# Reading the interface between a minibinder and a DUF732 protein

The target is a DUF732 domain-containing protein from Amycolatopsis: MRTRKTTAVLALALVLAGCGTEAGPTPKGGQVATDPAALATKLRVYSTDTCFTAPEQQTPKGCQKYVTELGGSLGMIREQASAKHPELNTLAGSLDKAIGAYRGAHCDTVAEPGNPCSPALRDIATSLRDIKQVVDTQVAPS

The starting design is a minibinder of 76 residues: SSLEEFERFLRENGFSEKERRIIRRALRREGKYENIDDDFDFSELIDPDFDADPGMSLEDALLRYLFDILDEADAQ

Computed backbone of the complex, before any changes:
Amino acid sequence: MRTRKTTAVLALALVLAGCGTEAGPTPKGGQVATDPAALATKLRVYSTDTCFTAPEQQTPKGCQKYVTELGGSLGMIREQASAKHPELNTLAGSLDKAIGAYRGAHCDTVAEPGNPCSPALRDIATSLRDIKQVVDTQVAPS
Amino acid sequence: SSLEEFERFLRENGFSEKERRIIRRALRREGKYENIDDDFDFSELIDPDFDADPGMSLEDALLRYLFDILDEADAQ
């Protein structure tokens, strides 16, 4: 249903422009990657990082990219929580808080394991593990 | 062909049709998609500075790069 001319104003074309009412203007993180299988793949890839498998043994600044990229996943995680998996909101909050602890302590400049950066990395890893378990068993099983 | 292998790689890793279109569009915008032909090395898709971790497999490095493309598209 396209008219040639004025149509940008067919405001409820908003319905046509979006994938549906559920996909309205939401926080940007993760909006594009709405497929739960892609989220499961992303979490799997980050779970192979040594910042996940041995967080307290890492040079904290060496985990900066891993932490930044996990921060980019918060929107995708919260989007999957919306109607069907509300526990993911709590877990996304835990991840967000742990990332905040890493950033607030300026762990991207810290060369040696220790307080508070090693515990912050452990808390990030714990949150990722718990999120991944929910996603793998409930959101995108298989 | 290398293009068919790349498309299969995307599907096997759970990227939806919409996500694959976003990835292809981004790679075409940078002139990288048309070069996915006979002898294409998929590591060439990854920006040189994107991931310097020498222990990461090519597949995982590529996936992290592709998720960065999707994250940037979502921020637009």
């Amino acid at each position: 249903m396209r008219t040639r001319k004025t149509t940008a104003v067919l405001a409820l074309a908003l319905v046509l422009a979006g994938c549906g009412t559920e996909a309205g203007p939401t926080p940007k993180g993760g909006q594009v990657a709405t497929d739960p299988a892609a989220l499961a793949t992303k979490l799997r890839v980050y779970s192979t990082d040594t910042c996940f498998t041995a967080p307290e043994q890492q040079t904290p600044k060496g985990c900066q990219k891993y932490v930044t990229e996990l921060g980019g996943s918060l929107g995708m995680i919260r989007e999957q929580a919306s109607a069907k998996h509300p526990e993911l909101n709590t877990l996304a909050g835990s991840l967000d808080k742990a990332i905040g602890a890493y950033r607030g302590a300026h762990c991207d400049t810290v060369a040696e394991p220790g307080n508070p950066c090693s515990p912050a990395l452990r808390d990030i890893a714990t949150s990722l593990r718990d999120i991944k378990q929910v996603v793998d068993t409930q959101v995108a099983p298989s | 062909s290398s293009l068919e292998e790349f498309e299969r790689f995307l599907r096997e890793n759970g990227f939806s049709e919409k996500e694959r279109r976003i990835i292809r569009r981004a790679l075409r915008r940078e002139g990288k998609y048309e070069n996915i032909d006979d002898d294409f090395d998929f590591s060439e898709l990854i920006d040189p500075d994107f991931d310097a971790d020498p222990g990461m497999s090519l597949e995982d490095a590529l996936l992290r790069y592709l998720f960065d493309i999707l994250d940037e598209a979502d921020a637009q």

The site is largely helical. Target residues A38, T41, V45 and Y46 offer surface for nonpolar contact, among the positive charges of K42, R44 and K65 and the negative charges of D49 and E69. A target loop that includes G30 to D35 adjoins them. The binder meets this site with its third helix, along with parts of its other helices and a loop.

Every binding outcome here, like every structure, comes from computation rather than measurement. Each trial makes one or two mutations in the baseline, the best binder so far, and is compared with it.

## The end of helix 3 and the binder's periphery

What do D to Q at position 71 and D to E at position 74 do to binding? They are predicted to impair it. In the baseline, binder D71 forms a salt bridge, a pairing of opposite charges, with target K42, while binder D74 lies against the target loop. The variant cannot be placed reliably on the target. Losing the charge at 71 is a plausible cause, but the longer side chain at 74 may also matter.

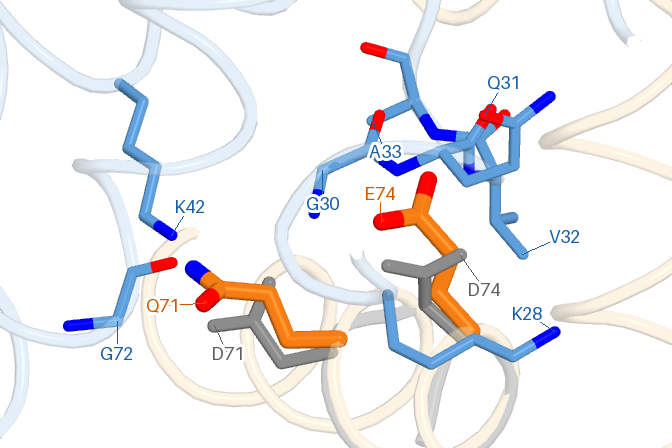
D to Q at position 71 and D to E at position 74, laid onto the baseline pose near target G30, Q31 and K42, with old side chains gray, new ones orange and target residues blue. Only one of the repeated predictions is pictured each time, with dashes for its possible hydrogen bonds; a bond that most other predictions lack is treated as absent in the text.

Does D to A at position 74 weaken or strengthen the association? It strengthens it in the prediction, and this variant becomes the baseline. Binder D74 rests against target G29 through V32 and hydrogen bonds to the backbone of G30 and Q31, whereas the alanine holds no steady contact in this model. The contacts alone do not explain the gain. Perhaps stripping water from a charged group costs more than those hydrogen bonds repay.

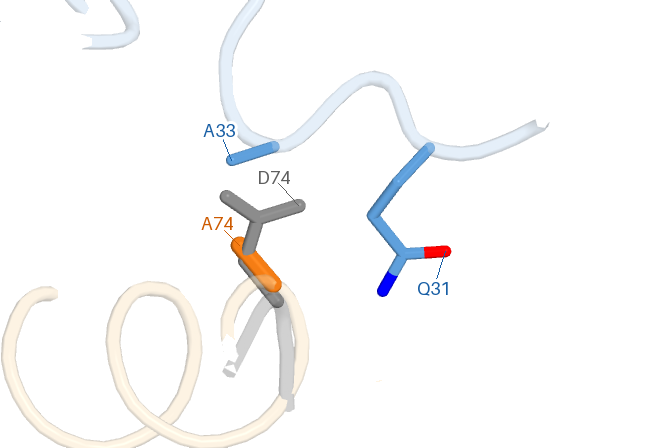
D to A at position 74 near target Q31 and A33, with the old binder laid onto the new pose.

Could D to Y at position 53 boost affinity? No, predicted binding stays about level, and the baseline is unchanged. Binder D53 sits in a loop close to the like charge of target D49. Tyrosine removes that pairing but only grazes D49, and the binder shifts on the target. Either the repulsion is mild or the bulky ring offsets the relief.

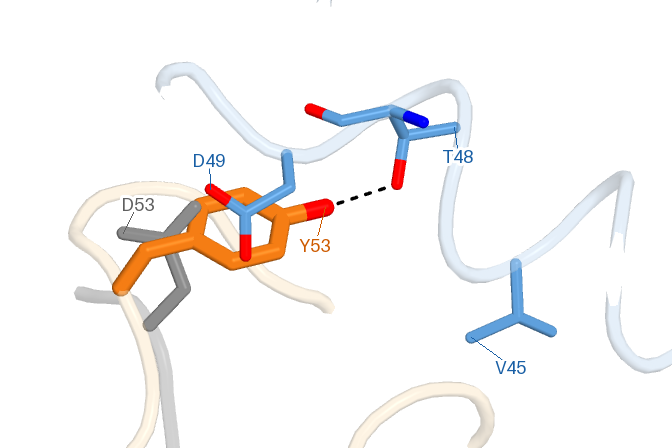
D to Y at position 53 near target V45, T48 and D49, with the old binder laid onto the new pose.

Does D to N at position 71 raise binding? It doesn't; it lowers predicted binding sharply. Binder D71 pairs with target K42 and lies against target G72, but the asparagine variant finds no dependable pose. Asparagine is nearly the same size and shape as aspartate, so the negative charge is probably what this position supplies. That reading also fits the earlier loss with the variant containing glutamine here.

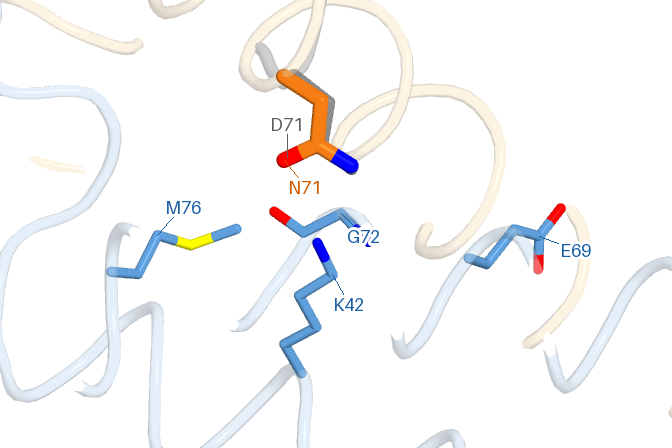
D to N at position 71, laid onto the baseline pose near target K42, E69 and G72.

How does E to D at position 5 affect binding? It has no clear predicted effect and is not carried forward. Neither side chain at this position in the binder's first helix keeps a contact with the target, although the modelled pose moves. Shortening an acid that has no partner presumably leaves little to gain or lose.

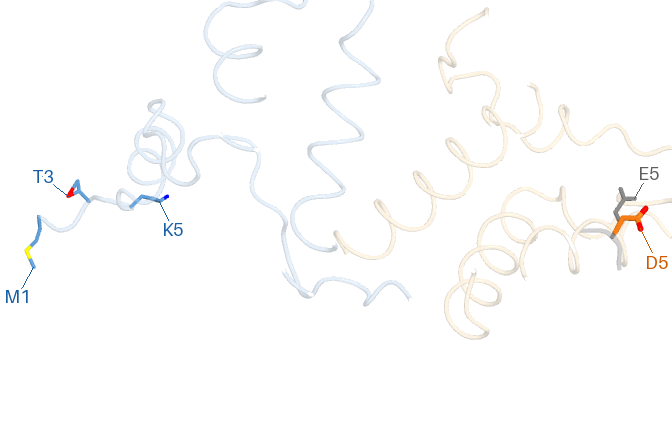
E to D at position 5, shown with target M1, T3 and K5.

## The start of helix 3 and the acidic flanks

Do F to Y at position 42 and D to Q at position 60 weaken or strengthen the association? They greatly weaken it in the model. Binder F42 is a loop residue with no lasting target contact, while binder D60, in helix 3, forms a salt bridge with target R44. No convincing complex emerges for the variant. Neutral glutamine cannot replace that charge pair, which makes it the likelier cause, though tyrosine at 42 could disturb the binder's own fold.

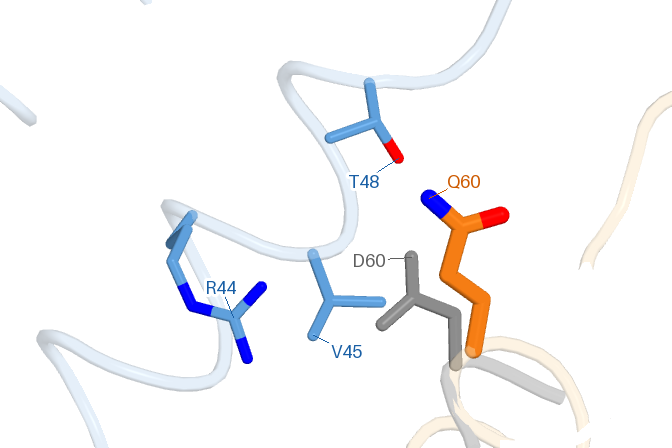
D to Q at position 60, laid onto the baseline pose near target R44, V45 and T48.

Could L to D at position 63 tighten the binder's hold? No, it is expected to reduce binding severely. Binder L63, in helix 3, nestles against target T41 and V45, and with aspartate there the binder's placement becomes uncertain. Leucine suits the methyl groups of threonine and valine. Aspartate would cover less of them and bring a charge onto a surface that probably shelters it from water.

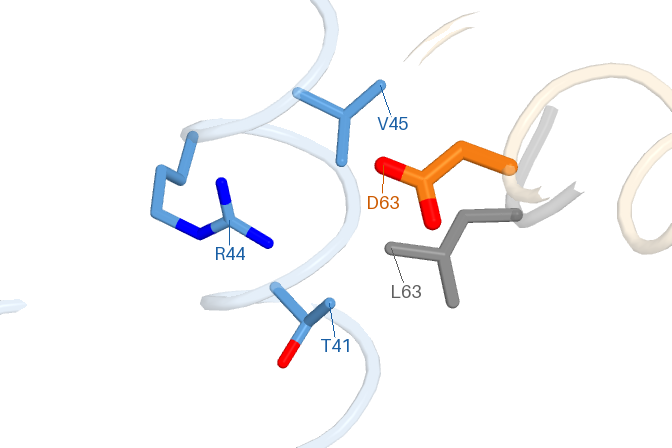
L to D at position 63, laid onto the baseline pose near target T41, R44 and V45.

Do E to D at position 19 and D to P at position 53 raise binding? They do in the prediction, and both join A74 in the baseline. Binder E19, in helix 2, touches target A33 but lies near the like charge of target D35, and the shorter D19 has no persistent contact. In the binder's loop, P53 just brushes target D49, where D53 places acid beside acid.

Less repulsion at these flanks is a reasonable inference, but neither mutation is tested alone. Tyrosine also removes the charge at 53 and brings no gain, so any contribution from proline may involve its compact shape or its stiffening of the loop.

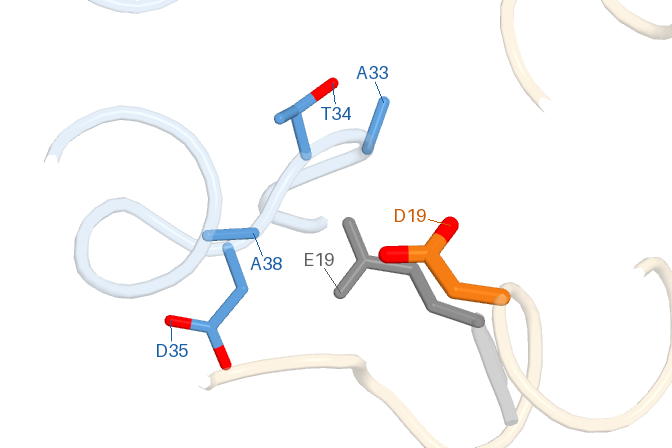
E to D at position 19, shown with target A33, D35 and A38.

## The middle of helix 3 and its neighbours

What happens to binding with R to N at position 64 and D to E at position 68? It is predicted to suffer badly. Binder R64 lies along target V45, Y46 and E69 and forms salt bridges with target D49 and E69. Binder D68 sits near the like charge of that same E69. The variant has no trustworthy pose, so the explanation rests on chemistry: asparagine lacks arginine's reach and charge, and glutamate at 68 keeps an acid near an acid. Either change could contribute.

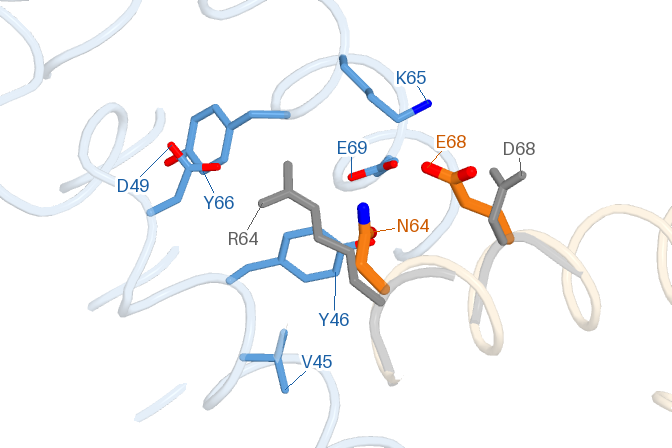
R to N at position 64 and D to E at position 68, laid onto the baseline pose near target Y46, D49 and E69.

Is the association weaker or stronger with D to E at position 60 and R to M at position 64? It is computed to be far weaker. The baseline links binder D60 to target R44 and binder R64 to target D49 and E69, while the variant settles into no clear arrangement. Each mutation preserves something, since glutamate keeps the charge and methionine resembles arginine's long nonpolar stem. Together, those resemblances are apparently not enough.

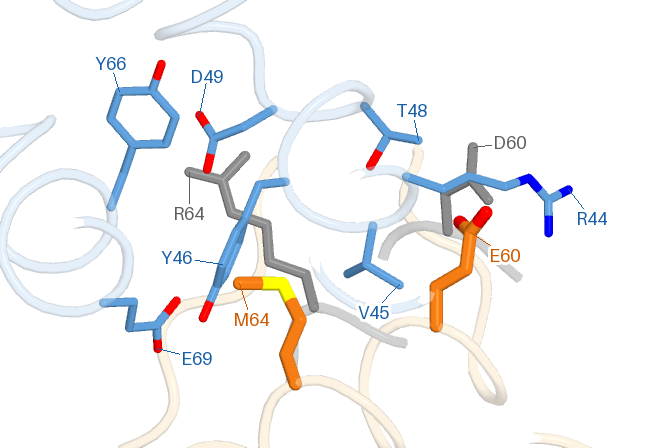
D to E at position 60 and R to M at position 64, shown with target R44, Y46, D49 and E69.

Could F to L at position 67 improve affinity? No, modelled binding falls steeply. The ring of binder F67 sits against target A38, T41 and K42, whereas leucine meets target V45 in a shifted pose.

The shift spreads across the interface. Binder N13 gains a hydrogen bond to target R44, and binder E59 and D68 gain salt bridges with target R44 and K65, respectively. Meanwhile, binder N13, F50 and R64 lose their respective packing against target T41, K65 and Y46. The new polar contacts seem a poor exchange for the close fit that phenylalanine supports.

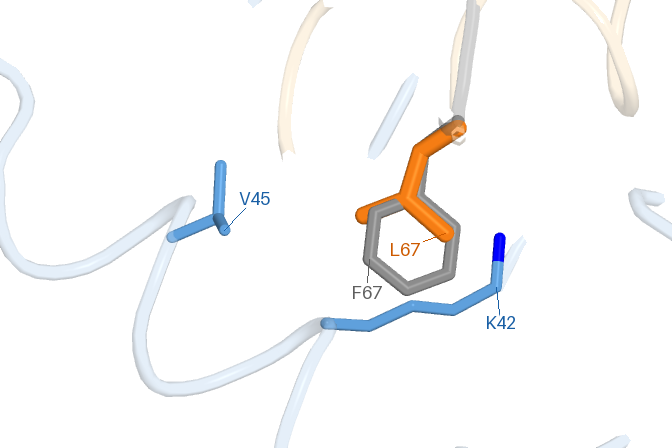
F to L at position 67 near target K42 and V45, with the old binder laid onto the new pose.

Do D to Y at position 60 and R to N at position 64 increase binding? They don't; predicted binding drops a long way. Both replacements are neutral, so the binder gives up its charged partners for target R44, D49 and E69, and its position on the target is left unresolved. Tyrosine and asparagine can form hydrogen bonds, but these likely cannot stand in for the matched charges. The share owed to each mutation is unknown.

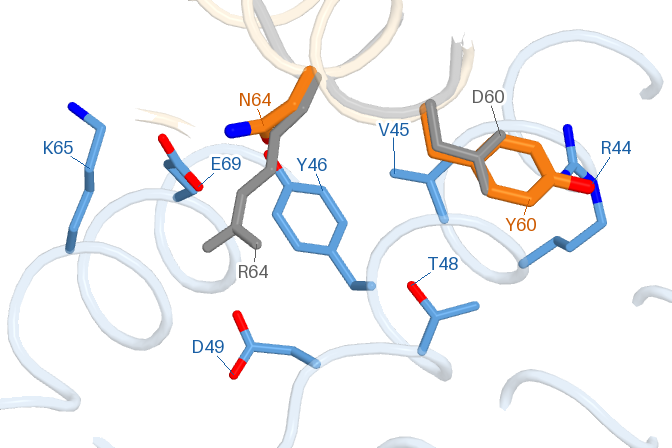
D to Y at position 60 and R to N at position 64, laid onto the baseline pose near target R44, D49 and E69.

What does F to Y at position 67 do to binding? It impairs it heavily, according to the prediction. Tyrosine adds only a hydroxyl to the ring that rests on target A38, T41 and K42, yet the variant yields no reliable pose. There may be no room for that group, or no partner to satisfy it once buried. Taken with the leucine result, this suggests a spot that is particular about shape.

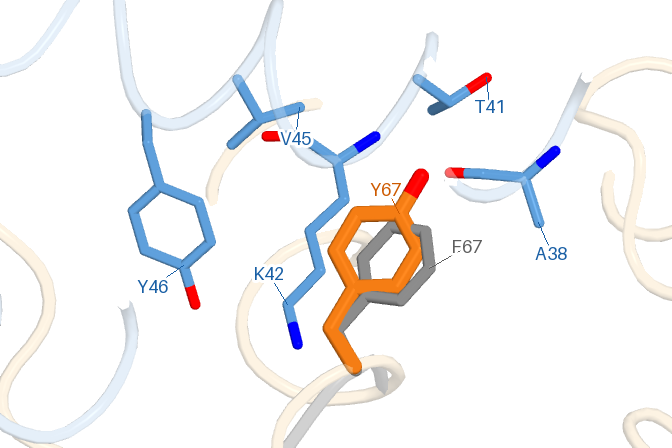
F to Y at position 67, laid onto the baseline pose near target A38, T41 and K42.

Does D to E at position 60, on its own, weaken or strengthen the association? It weakens the predicted association drastically. Binder D60 pairs with target R44, and although glutamate carries the same charge, the model cannot seat the variant with any certainty. One extra methylene group may push the acid out of position. This mutation is enough for a large loss, so its earlier pairing with methionine at 64 says little about the methionine itself.

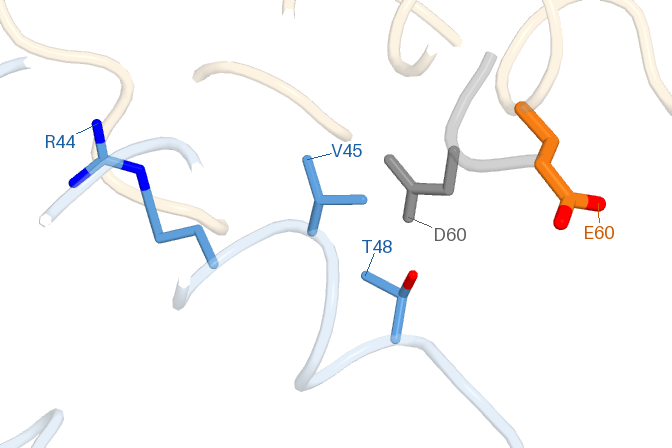
D to E at position 60, shown with target R44, V45 and T48.

Could M to V at position 56 and F to E at position 67 boost affinity? No, they are expected to reduce it greatly. Binder M56, in a loop, only skims target V45 and T48, while binder F67 is seated against target A38, T41 and K42. The variant has no well-defined bound position. Trading the ring for an acid is the more probable cause, even with target K42 nearby, but the valine's effect is not separated out.

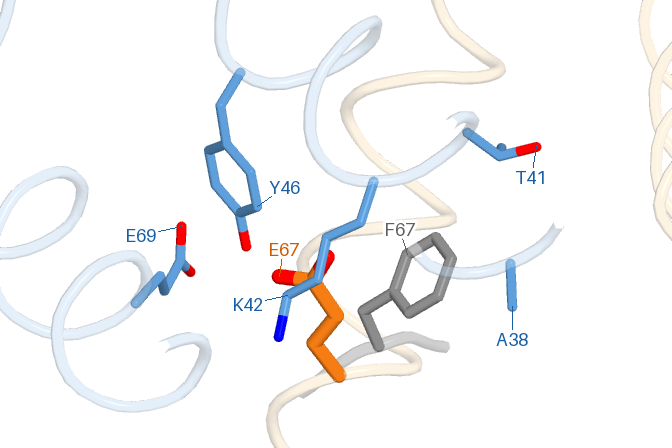
F to E at position 67, laid onto the baseline pose near target A38, T41 and K42.

Does F to K at position 67 raise binding? It doesn't; computed binding is far lower, and no credible pose remains. Lysine has a nonpolar stem but lacks the flat face that binder F67 presents to target A38, T41 and K42. It would also bring a positive charge close to that of K42, which may compound the poor fit.

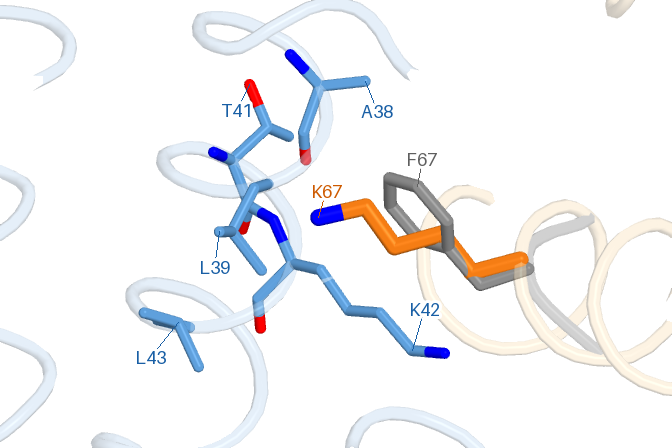
F to K at position 67, laid onto the baseline pose near target A38, T41 and K42.

## Helix 1 and the region facing target K65

How does N to Y at position 13 affect binding? It is predicted to impair it. Binder N13, in helix 1, touches target T41 and makes a hydrogen bond to it involving the backbone. Tyrosine still touches T41, but the hydrogen bond is gone and the pose shifts. The larger side chain may prevent the close approach that this bond needs.

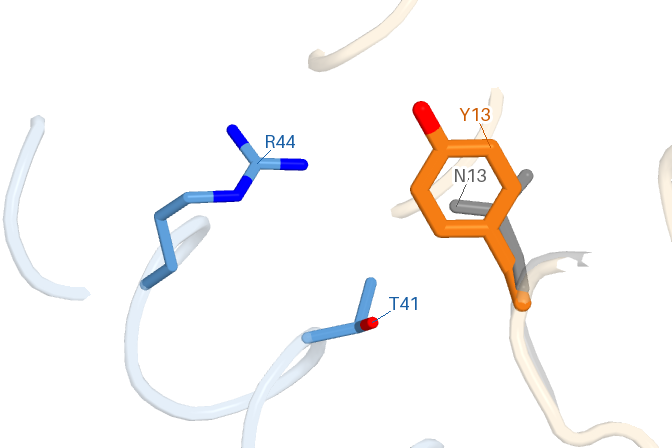
N to Y at position 13 near target T41 and R44, with the old binder laid onto the new pose.

Do F to K at position 50 and R to G at position 64 weaken or strengthen the association? They weaken it severely in the model, which gives no firm placement. Binder F50, in a loop, leans on target K65, where lysine would set like charges together. Glycine at 64 removes the side chain that engages target V45, Y46, D49 and E69, and it tends to destabilize helices. Both mutations are plausible sources of the loss.

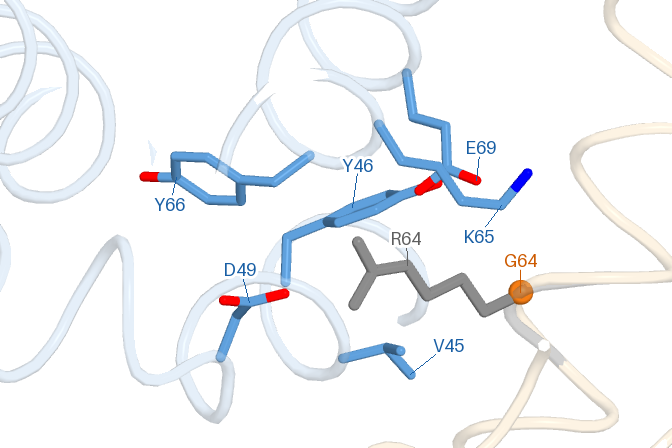
R to G at position 64, laid onto the baseline pose near target V45, Y46, D49 and E69.

Could F to Y at position 50 boost affinity? Yes, predicted binding rises greatly, and the variant becomes the baseline. Binder Y50 keeps the contact that phenylalanine has with target K65 and adds a backbone hydrogen bond to it. It also lies against target E69 and hydrogen bonds to that residue. The ring likely preserves the packing while the hydroxyl finds an acceptor in the acid. The same substitution is very costly at binder position 67, so the worth of a hydroxyl appears to depend on its surroundings.

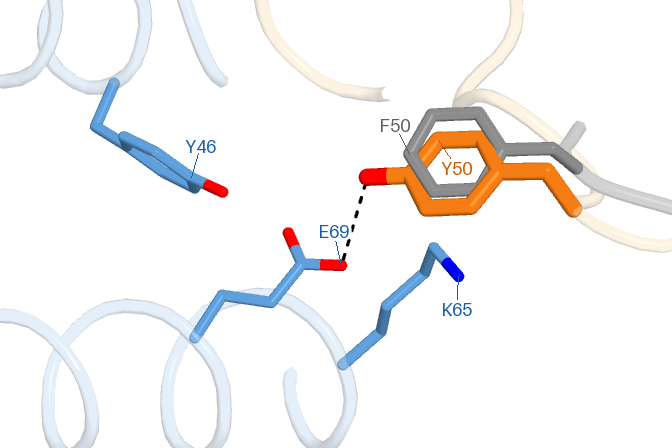
F to Y at position 50 near target Y46, K65 and E69, with the old binder laid onto the new pose.

## The whole interface

The best design of the series carries E to D at position 19, F to Y at position 50, D to P at position 53 and D to A at position 74. It is predicted to bind far better than the starting design, and its interface is modelled with confidence.

Its sequence is: SSLEEFERFLRENGFSEKDRRIIRRALRREGKYENIDDDFDFSELIDPDYDAPPGMSLEDALLRYLFDILDEAAAQ

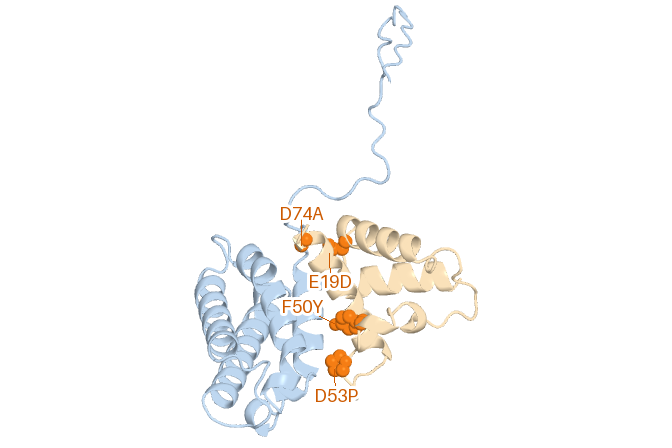
The whole final complex, with the target pale blue, the binder pale orange and the side chains that differ from the start as orange spheres.

The predictions favor a binder helix with a nonpolar centre and matched charges around it. Leucine at 63 covers target T41 and V45, and phenylalanine at 67 fits against target A38, T41 and K42. Aspartates at 60 and 71 pair with target R44 and K42, respectively. Arginine at 64 reaches target D49 and E69, although every trial that replaces it also changes another residue.

Beyond that helix, the predictions favor tyrosine at binder position 50, facing target K65 and E69, and asparagine over tyrosine at 13, facing target T41. At the edges they prefer a small, neutral alanine at 74, which joins binder I22 against target V32 in the final model, and the combination of a shorter acid at 19 with proline at 53.

They disfavor charge at binder positions 63 and 67, a smaller or hydroxyl-bearing side chain at 67, and a neutral amide at 71. Even an acid one carbon longer is disfavored at 60, so this target appears to want the right reach as well as the right charge.